User: The target is an ArnR1-like winged helix-turn-helix domain-containing protein from Nitrososphaerota.

Target sequence, possibly a single domain: MSEESIGDKFLRKLYEKTVKNGIESIDRDEIGNEIGMINMQMDNLIDELTSDGYIKKKGRTKIYLTDNGRKRAEF

Starting antibody Fv, numbered sequentially along each chain: VH: QVQLKQSDAELVKPGASVKISCKASGYTFTSYLLHWVKQKPEQGLDWIGYIDPSKGTTKYNEKFKDKVTLTADKSSSTASMHLNSLTSEDSAVYFCKRWDDGTDYWGQGTTLTVSS VL: DILMTQSHKFMSTSVGDRVSITCKASQDIRSWLAWYQQKPGRSPKVLIYSASSRATGVPDRFTGSGSGTDFTLTISNVQSEDLTDYFCQQTYGDTGTFGVGTKLELK

Here is the predicted structure of the unmutated complex.
Amino acid sequence: MSEESIGDKFLRKLYEKTVKNGIESIDRDEIGNEIGMINMQMDNLIDELTSDGYIKKKGRTKIYLTDNGRKRAEF
Amino acid sequence: QVQLKQSDAELVKPGASVKISCKASGYTFTSYLLHWVKQKPEQGLDWIGYIDPSKGTTKYNEKFKDKVTLTADKSSSTASMHLNSLTSEDSAVYFCKRWDDGTDYWGQGTTLTVSS
Amino acid sequence: DILMTQSHKFMSTSVGDRVSITCKASQDIRSWLAWYQQKPGRSPKVLIYSASSRATGVPDRFTGSGSGTDFTLTISNVQSEDLTDYFCQQTYGDTGTFGVGTKLELK
């Protein structure tokens, strides 16, 4: 198994804060600050994950997992 | 337990180069940015930059981009900072640090003294 | 670059008092702001992250507030061990810059 990247950790934290808690979406700043990302690095990661179909944006700063994103975060 | 152990103090001559290392243990090295910070005696903190160990990508404070090169070695869980063309202005304590879940972890600091 | 301004380099207070240390960003950084405490000869220690979230093990007398450009670290019931240096840091941009610091000292 490969070592967890910060992107993998981001998805895992998003899963923990939404799916596991019964919450639809969360402010991405909360995750980025918690795991020590720089905001610009986080923005680039979010664009990448959105393009790959793992997350979707809601409003200005909120995000949520797609079905595919949920499946990937569970690993 | 999480630990960042930095290399020993260095005494070097002007014009030389030096490598300061930061060995990580107790956590997944690739999952966290590793930041580097400079502090001169009785002065504030200067953010130098970070490295993303998973991708090897770096960002530098403009002030340091021609002075510093950051690298990371996944196999040894060690990050390194190379400083070139040393002058007395580079004499300082240098820290590596990371952050996780409401807690930060700092190395013990490496004192660099550039002889005048 | 995003400049972080701590307008008071020194502040005087008494044990038991309430003191507020301020930090201003040169642009909107939302809540990408942390506060650090540093005692002489020691590595810095985070007190507050995300502008208002208290770090693990930090006493509840330390409170962070603000968003956007104006941020405040408030220390209620100041203790003698609190008479030391405090720095703010932003990580909103592609840099992580610090304020110059505020030294809290005995009146």
């Amino acid at each position: 198994m490969s070592e967890e990247s910060i992107g993998d950790k981001f998805l895992r934290k998003l899963y923990e804060k939404t799916v596991k808690n019964g919450i639809e979406s969360i402010d991405r700043d909360e995750i980025g600050n918690e795991i020590g990302m720089i905001n610009m690095q986080m923005d680039n990661l979010i664009d990448e994950l959105t393009s790959d179909g793992y997350i979707k944006k809601k409003g200005r700063t909120k995000i949520y997992l797609t079905d595919n994103g949920r499946k990937r975060a569970e690993f | 337990q999480v630990q960042l152990k930095q290399s020993d103090a260095e005494l070097v001559k002007p014009g030389a180069s030096v490598k300061i290392s930061c060995k990580a243990s107790g956590y997944t090295f690739t999952s966290y940015l590793l930041h580097w910070v400079k502090q001169k005696p009785e002065q504030g903190l200067d953010w130098i930059g970070y490295i993303d160990p998973s991708k090897g990508t770096t960002k530098y404070n403009e002030k340091f981009k021609d002075k510093v090169t950051l690298t990371a070695d996944k196999s040894s869980s060690t990050a390194s900072m190379h400083l070139n063309s040393l002058t007395s202005e580079d004499s300082a304590v240098y820290f590596c640090k990371r952050w996780d879940d409401g807690t930060d972890y700092w190395g013990q600091g490496t004192t660099l003294t550039v002889s005048s | 670059d995003i400049l972080m301004t701590q307008s008071h380099k020194f502040m005087s207070t008494s044990v038991g008092d309430r003191v507020s240390i301020t930090c201003k960003a040169s642009q909107d950084i939302r809540s990408w702001l942390a506060w650090y405490q540093q005692k002489p000869g020691r590595s810095p220690k985070v007190l507050i992250y995300s502008a208002s979230s208290r770090a693990t093990g930090v006493p509840d007398r330390f409170t962070g507030s603000g968003s956007g450009t104006d941020f405040t670290l408030t220390i209620s019931n100041v203790q003698s061990e609190d008479l030391t240096d405090y720095f703010c840091q932003q990580t909103y941009g592609d840099t992580g810059t610090f304020g110059v610091g505020t030294k809290l000292e005995l009146k």

All structures and binding outcomes here are predictions, with no experimental measurements behind them. What does VH G102H do?

Model: VH G102H gives a predicted loss in binding. The glycine, in CDR-H3, only grazes target E34, whereas histidine packs against it. The added contact brings no benefit, perhaps because the loop relies on glycine's flexibility or small size.

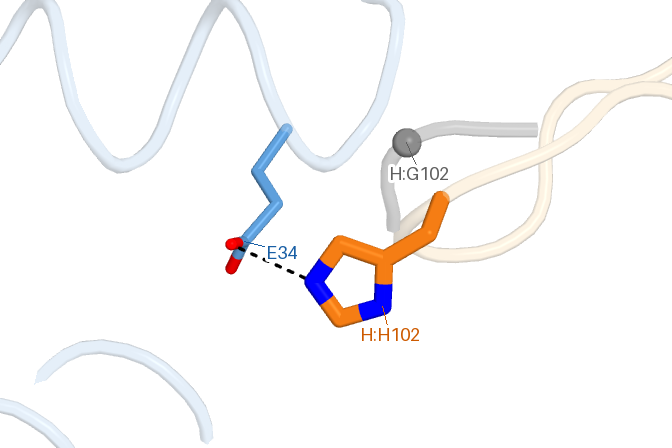
VH G102H beside target E34, with the old side chain in gray, the new one in orange and the target in blue. These views use one predicted model apiece and draw its polar contacts as dashes; some don't hold up in repeat predictions, and the text doesn't count them.

User: What about VL T91I?

Model: Predicted affinity decreases sharply. In CDR-L3, T91 packs against target I38 and forms a backbone-to-backbone hydrogen bond with target N39. The mutant has no reliable pose, so its contacts are unknown. Isoleucine is larger and lacks the hydroxyl, and it may disturb the close approach that this backbone bond requires.

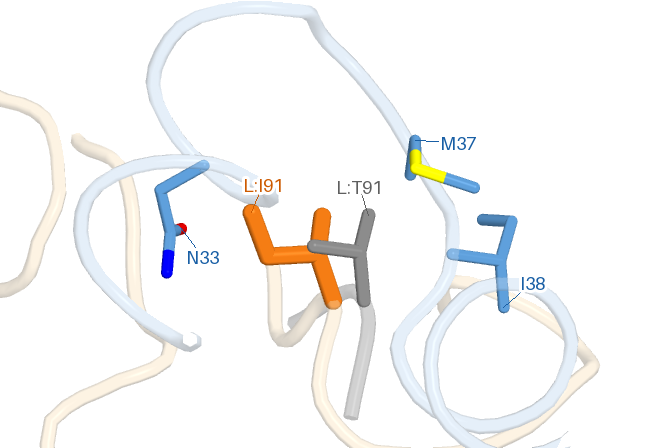
VL T91I laid onto the earlier design's pose, with target N33, M37 and I38.

User: How does VL S31T compare with the current lead?

Model: Predicted binding is essentially unchanged. Serine and threonine both just brush target N33 from this CDR-L1 position. Threonine keeps the hydroxyl and adds only a methyl group, which seems to be tolerated without contributing anything. The starting design remains the current lead.

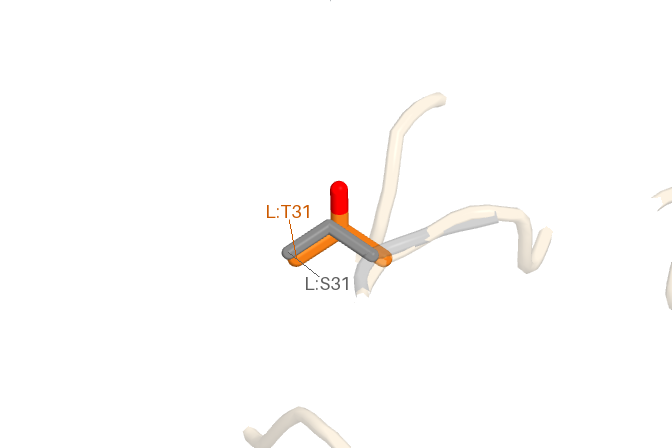
VL S31T, with no target residue close enough to be drawn.

User: What happens with VH D101R?

Model: The modelled interaction gets much weaker. D101, in CDR-H3, forms a salt bridge with target K13 and a backbone hydrogen bond with target E34, although it also sits near E34's negative charge. The arginine mutant cannot be placed with confidence. Reversing the charge might suit E34, but it would remove the salt bridge and put a long, positive side chain near K13, which probably costs more.

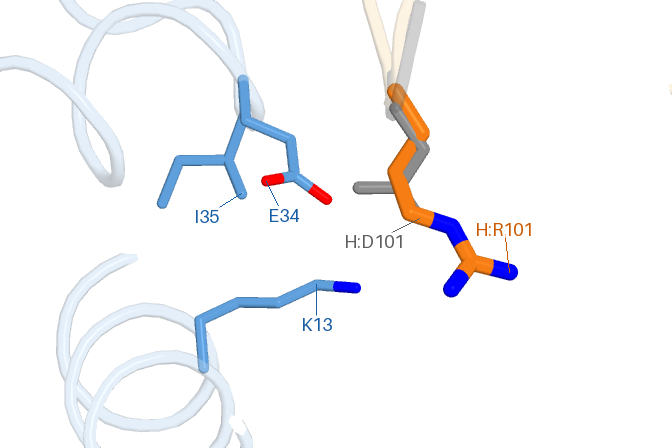
VH D101R with target K13, E34 and I35.

User: And VH D52F, in CDR-H2?

Model: This mutant is expected to be a far weaker binder. The aspartate makes only glancing contact with target I6 and Q41, and with phenylalanine no dependable binding arrangement emerges. Such light contacts do not explain the loss. The ring may be too big for the space, or the aspartate may help shape its own loop.

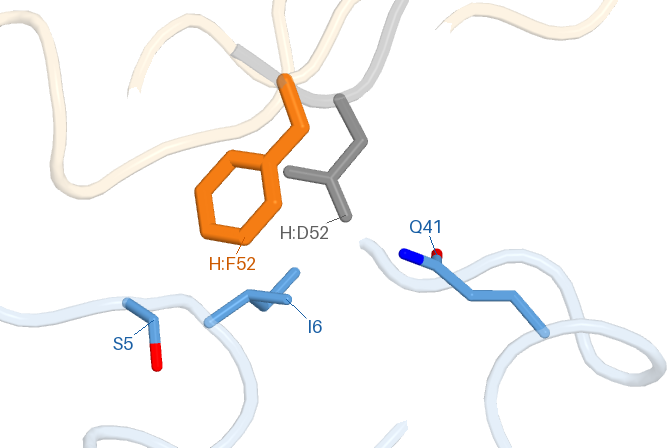
VH D52F superimposed on the earlier design's pose, with target S5, I6 and Q41.

User: What is the prediction for VH L33Y?

Model: It is a large predicted loss. L33, in CDR-H1, rests against target Q41, while the tyrosine mutant's placement is too uncertain to read contacts from. A plausible inference is that leucine already fills the available room, and a longer, rigid aromatic side chain crowds the target.

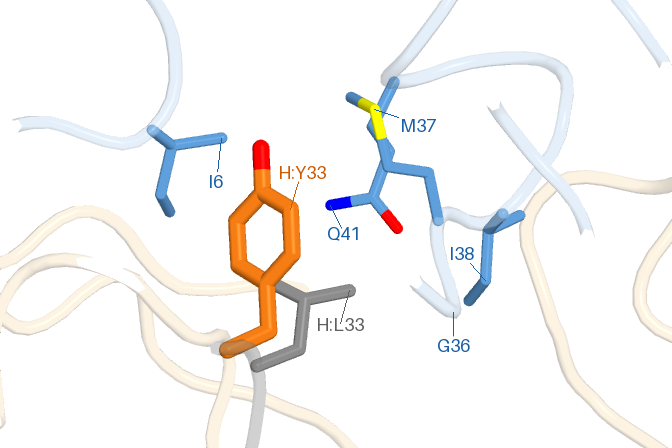
VH L33Y with target I6, G36, M37, I38 and Q41.

User: What does VH S54A change?

Model: Predicted affinity decreases. This CDR-H2 residue packs against target S5 as either serine or alanine, so the contacts do not account for the difference. The substitution removes only a hydroxyl, which may suit this polar surroundings or help support the loop.

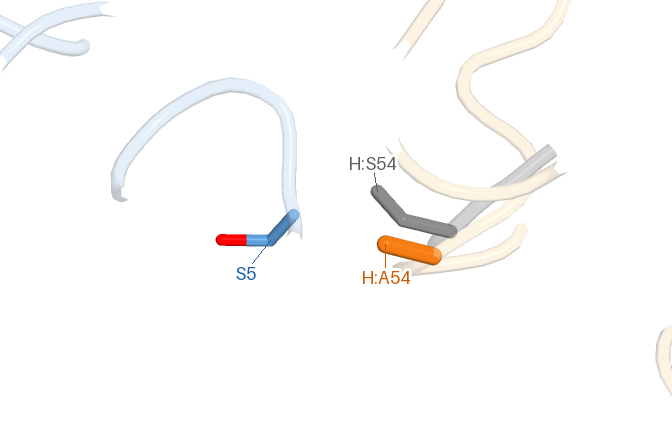
VH S54A next to target S5.

User: How does VL D94I fare?

Model: The modelled interaction weakens greatly. D94, in CDR-L3, lies against target M40. Isoleucine might seem a natural partner for methionine, yet the mutant yields no trustworthy pose. Its branched, nonpolar side chain may fit poorly in this stretch of loop, whatever its chemical match to the target residue.

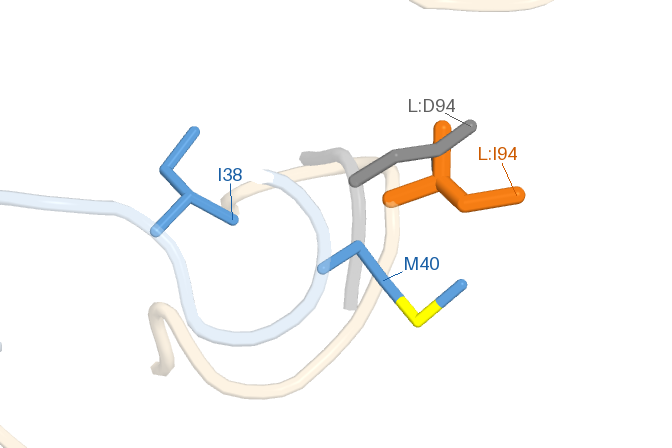
VL D94I with target I38 and M40.

User: What about VL S31Y?

Model: A large loss in binding is predicted. The serine has only marginal contact with target N33, and with tyrosine the Fv finds no well-defined position on the target. Since threonine is tolerated here, size is the likely problem: there seems to be room for an extra methyl but not for an aromatic ring.

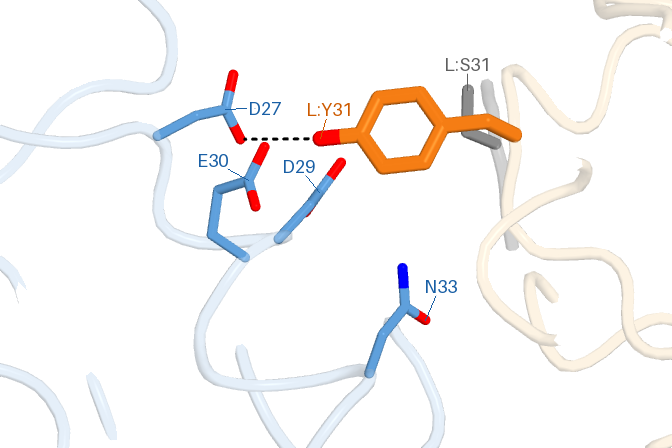
VL S31Y with target D27, D29, E30 and N33.

User: What does VL G96V do?

Model: It gives a predicted gain and becomes the current lead. The glycine in CDR-L3 has no consistent contact with the target, whereas valine packs against target I38. In the starting design, I38 already touches VH H35 and Y50 and VL W32 and T91. Valine probably fills a gap in that pocket, adding a compact hydrophobic surface against a hydrophobic side chain.

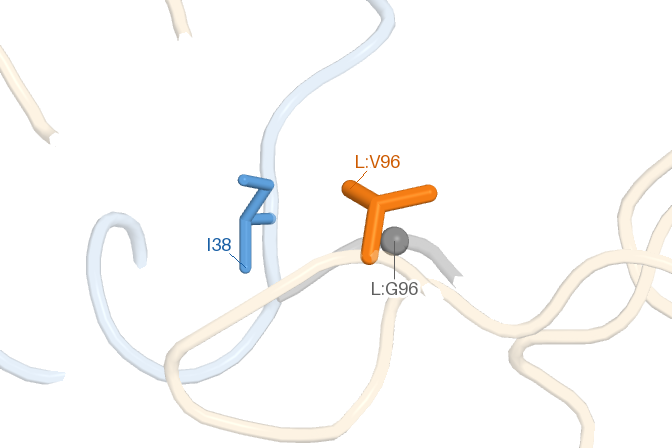
VL G96V beside target I38.

User: With that carried forward, what happens with VL Y92R?

Model: Predicted affinity falls steeply. Y92, also in CDR-L3, packs against target N39 and hydrogen-bonds to it through its own backbone. The arginine mutant has no reliable pose. Arginine could in principle make the same backbone bond, so the loss more likely reflects the missing flat ring or the added positive charge.

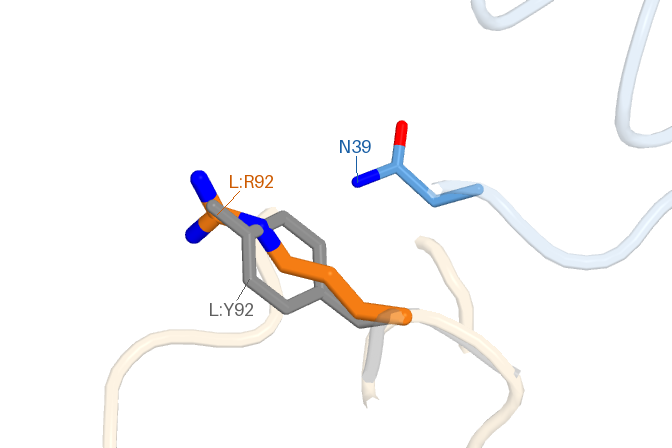
VL Y92R overlaid on the earlier design's pose, with target N39.

User: And VL R30L?

Model: The mutant is expected to be a much weaker binder than the current lead. R30, in CDR-L1, forms a salt bridge with target D29 and a hydrogen bond with target N39, despite lying near the positive target R60. The leucine mutant's pose is unresolved, but its side chain can make neither bond. Those polar interactions appear to be worth more than relief from the nearby like charge.

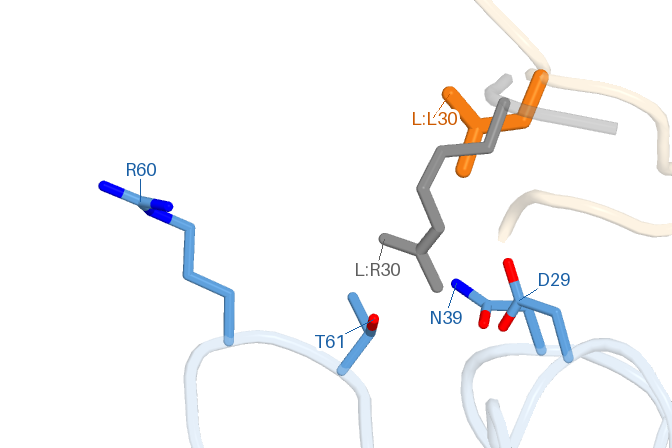
VL R30L with target D29, N39, R60 and T61.

User: How does VH Y32S turn out?

Model: The modelled interaction gets stronger, so this substitution joins VL G96V in the current lead. The CDR-H1 tyrosine both packs against target K9 and hydrogen-bonds to it, and serine keeps only the hydrogen bond. Next door, the backbone of VH S31 gains a hydrogen bond to K9.

There are apparent costs: VH R98 is now near K9's like charge, VH S31 loses a hydrogen bond to the backbone of target E4, and VH W47 no longer packs on target I38. The smaller side chain may let K9 settle closer to the loop, with enough benefit to outweigh these.

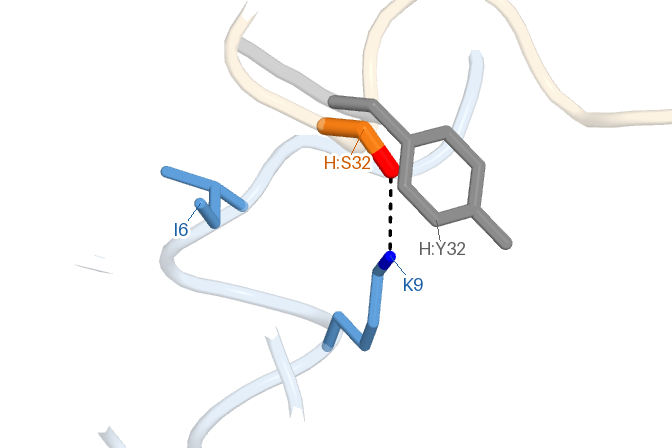
VH Y32S with target I6 and K9.

User: What is the effect of VH W99F?

Model: Predicted affinity increases, and the mutant takes over as the current lead. The CDR-H3 tryptophan hydrogen-bonds to the backbone of target N33 and E34 and packs on target G36. Phenylalanine gives up the hydrogen bonding, keeps the G36 contact and adds packing against E34. The smaller ring may simply lie better on this end of the target helix, suggesting that fit matters more here than a hydrogen bond donor.

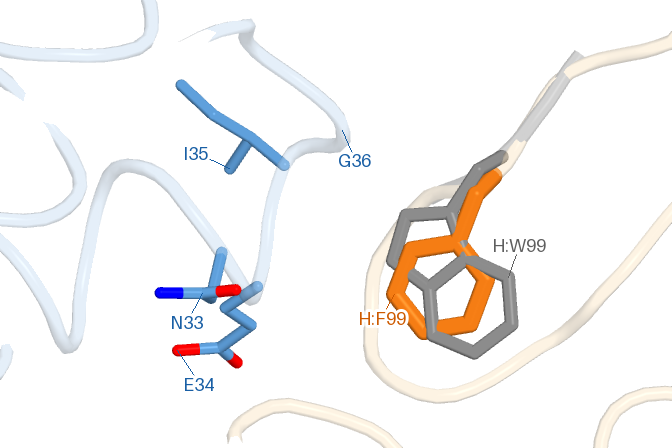
VH W99F with target N33, E34, I35 and G36.

User: What about VH D101P on that background?

Model: It brings a predicted loss. Proline packs against target E34, but the salt bridge to target K13 and the backbone hydrogen bond to E34 both disappear. Proline has no charge and no backbone NH, and its rigidity may reshape the loop. That would fit the losses elsewhere: VH D100's salt bridge to target K9, VH S31's backbone bond to K9, and VH F99's packing on E34. Both arginine and proline thus point to the value of aspartate here.

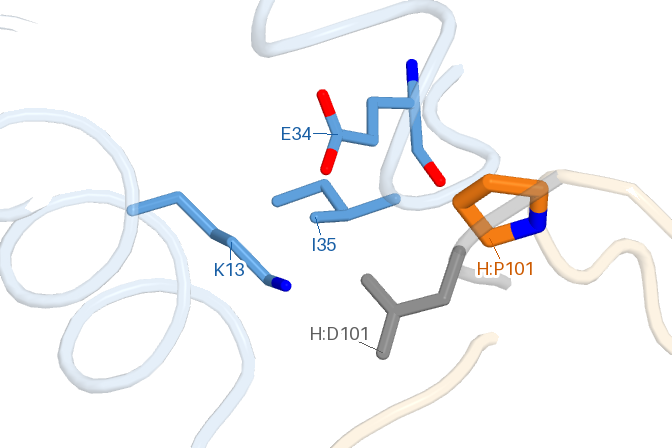
VH D101P with target K13, E34 and I35.

User: How does VL D94S compare?

Model: Predicted affinity stays about level, and the current lead keeps its aspartate. Serine packs against target M40 just as aspartate does, so the negative charge appears dispensable. Taken with the isoleucine mutant, this suggests that the position prefers a small, polar residue to a branched, hydrophobic one.

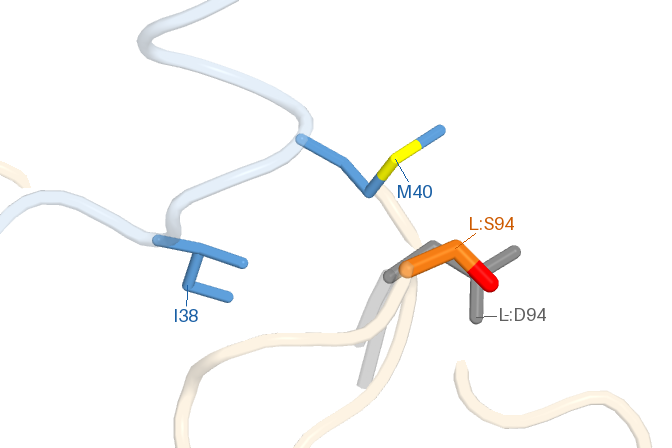
VL D94S with target I38 and M40.

User: And VH H35R?

Model: The modelled interaction is about as strong as before, so the substitution is not carried forward. Histidine packs against target I38, while arginine instead hydrogen-bonds to the backbone of target G36. One kind of contact seems to compensate for the other.

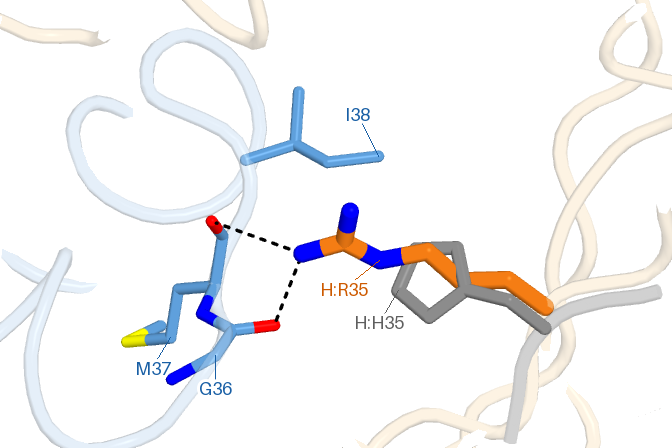
VH H35R with target G36, M37 and I38.

User: Which design is best overall?

Model: It is the one carrying VL G96V + VH Y32S + VH W99F. It is expected to be a much stronger binder than the starting design, and its interface is modelled with confidence.

Its sequence is: VH: QVQLKQSDAELVKPGASVKISCKASGYTFTSSLLHWVKQKPEQGLDWIGYIDPSKGTTKYNEKFKDKVTLTADKSSSTASMHLNSLTSEDSAVYFCKRFDDGTDYWGQGTTLTVSS VL: DILMTQSHKFMSTSVGDRVSITCKASQDIRSWLAWYQQKPGRSPKVLIYSASSRATGVPDRFTGSGSGTDFTLTISNVQSEDLTDYFCQQTYGDTVTFGVGTKLELK

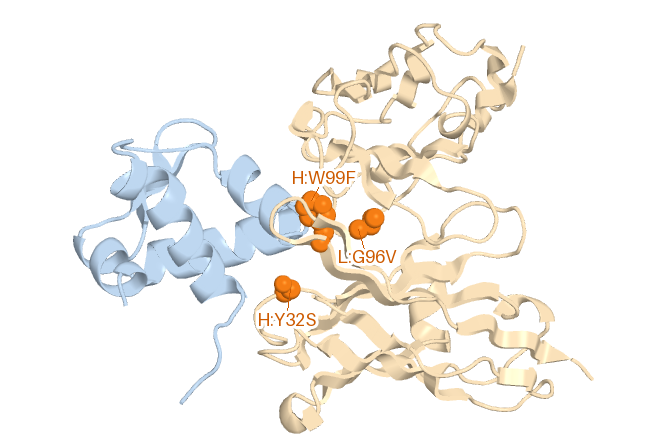
The whole final complex, with the target in pale blue, the binder in pale orange and the side chains that differ from the start as orange spheres.

User: What does this target want from a binder?

Model: The predictions favor a close fit around the target stretch from G36 to Q41. Target I38 suits a hydrophobic pocket, lined by VL V96 and W32 and VH H35 and Y50, though arginine is tolerated at VH 35. Target N39 takes hydrogen bonds from the backbones of VL T91 and Y92, where threonine and the aromatic ring are worth keeping. Phenylalanine at VH 99 is preferred to tryptophan against target E34 and G36, and leucine at VH 33 suits target I6 and Q41. VL W32 has the broadest contacts, but no mutant tests it.

Around that core, the predictions favor complementary charges: VL R30 for target D29, VH D101 for target K13, and VH D100 for target K9. K9 also suits a small hydrogen-bonding residue at VH 32. Small, polar side chains are favored at VH 54 and VL 31 and 94, and glycine is preferred to histidine at VH 102.

The changes to avoid are bulky rings at VH 33, VH 52 and VL 31, isoleucine at VL 91 or 94, arginine at VL 92, and substitutions that give up the salt bridges at VL 30 or VH 101.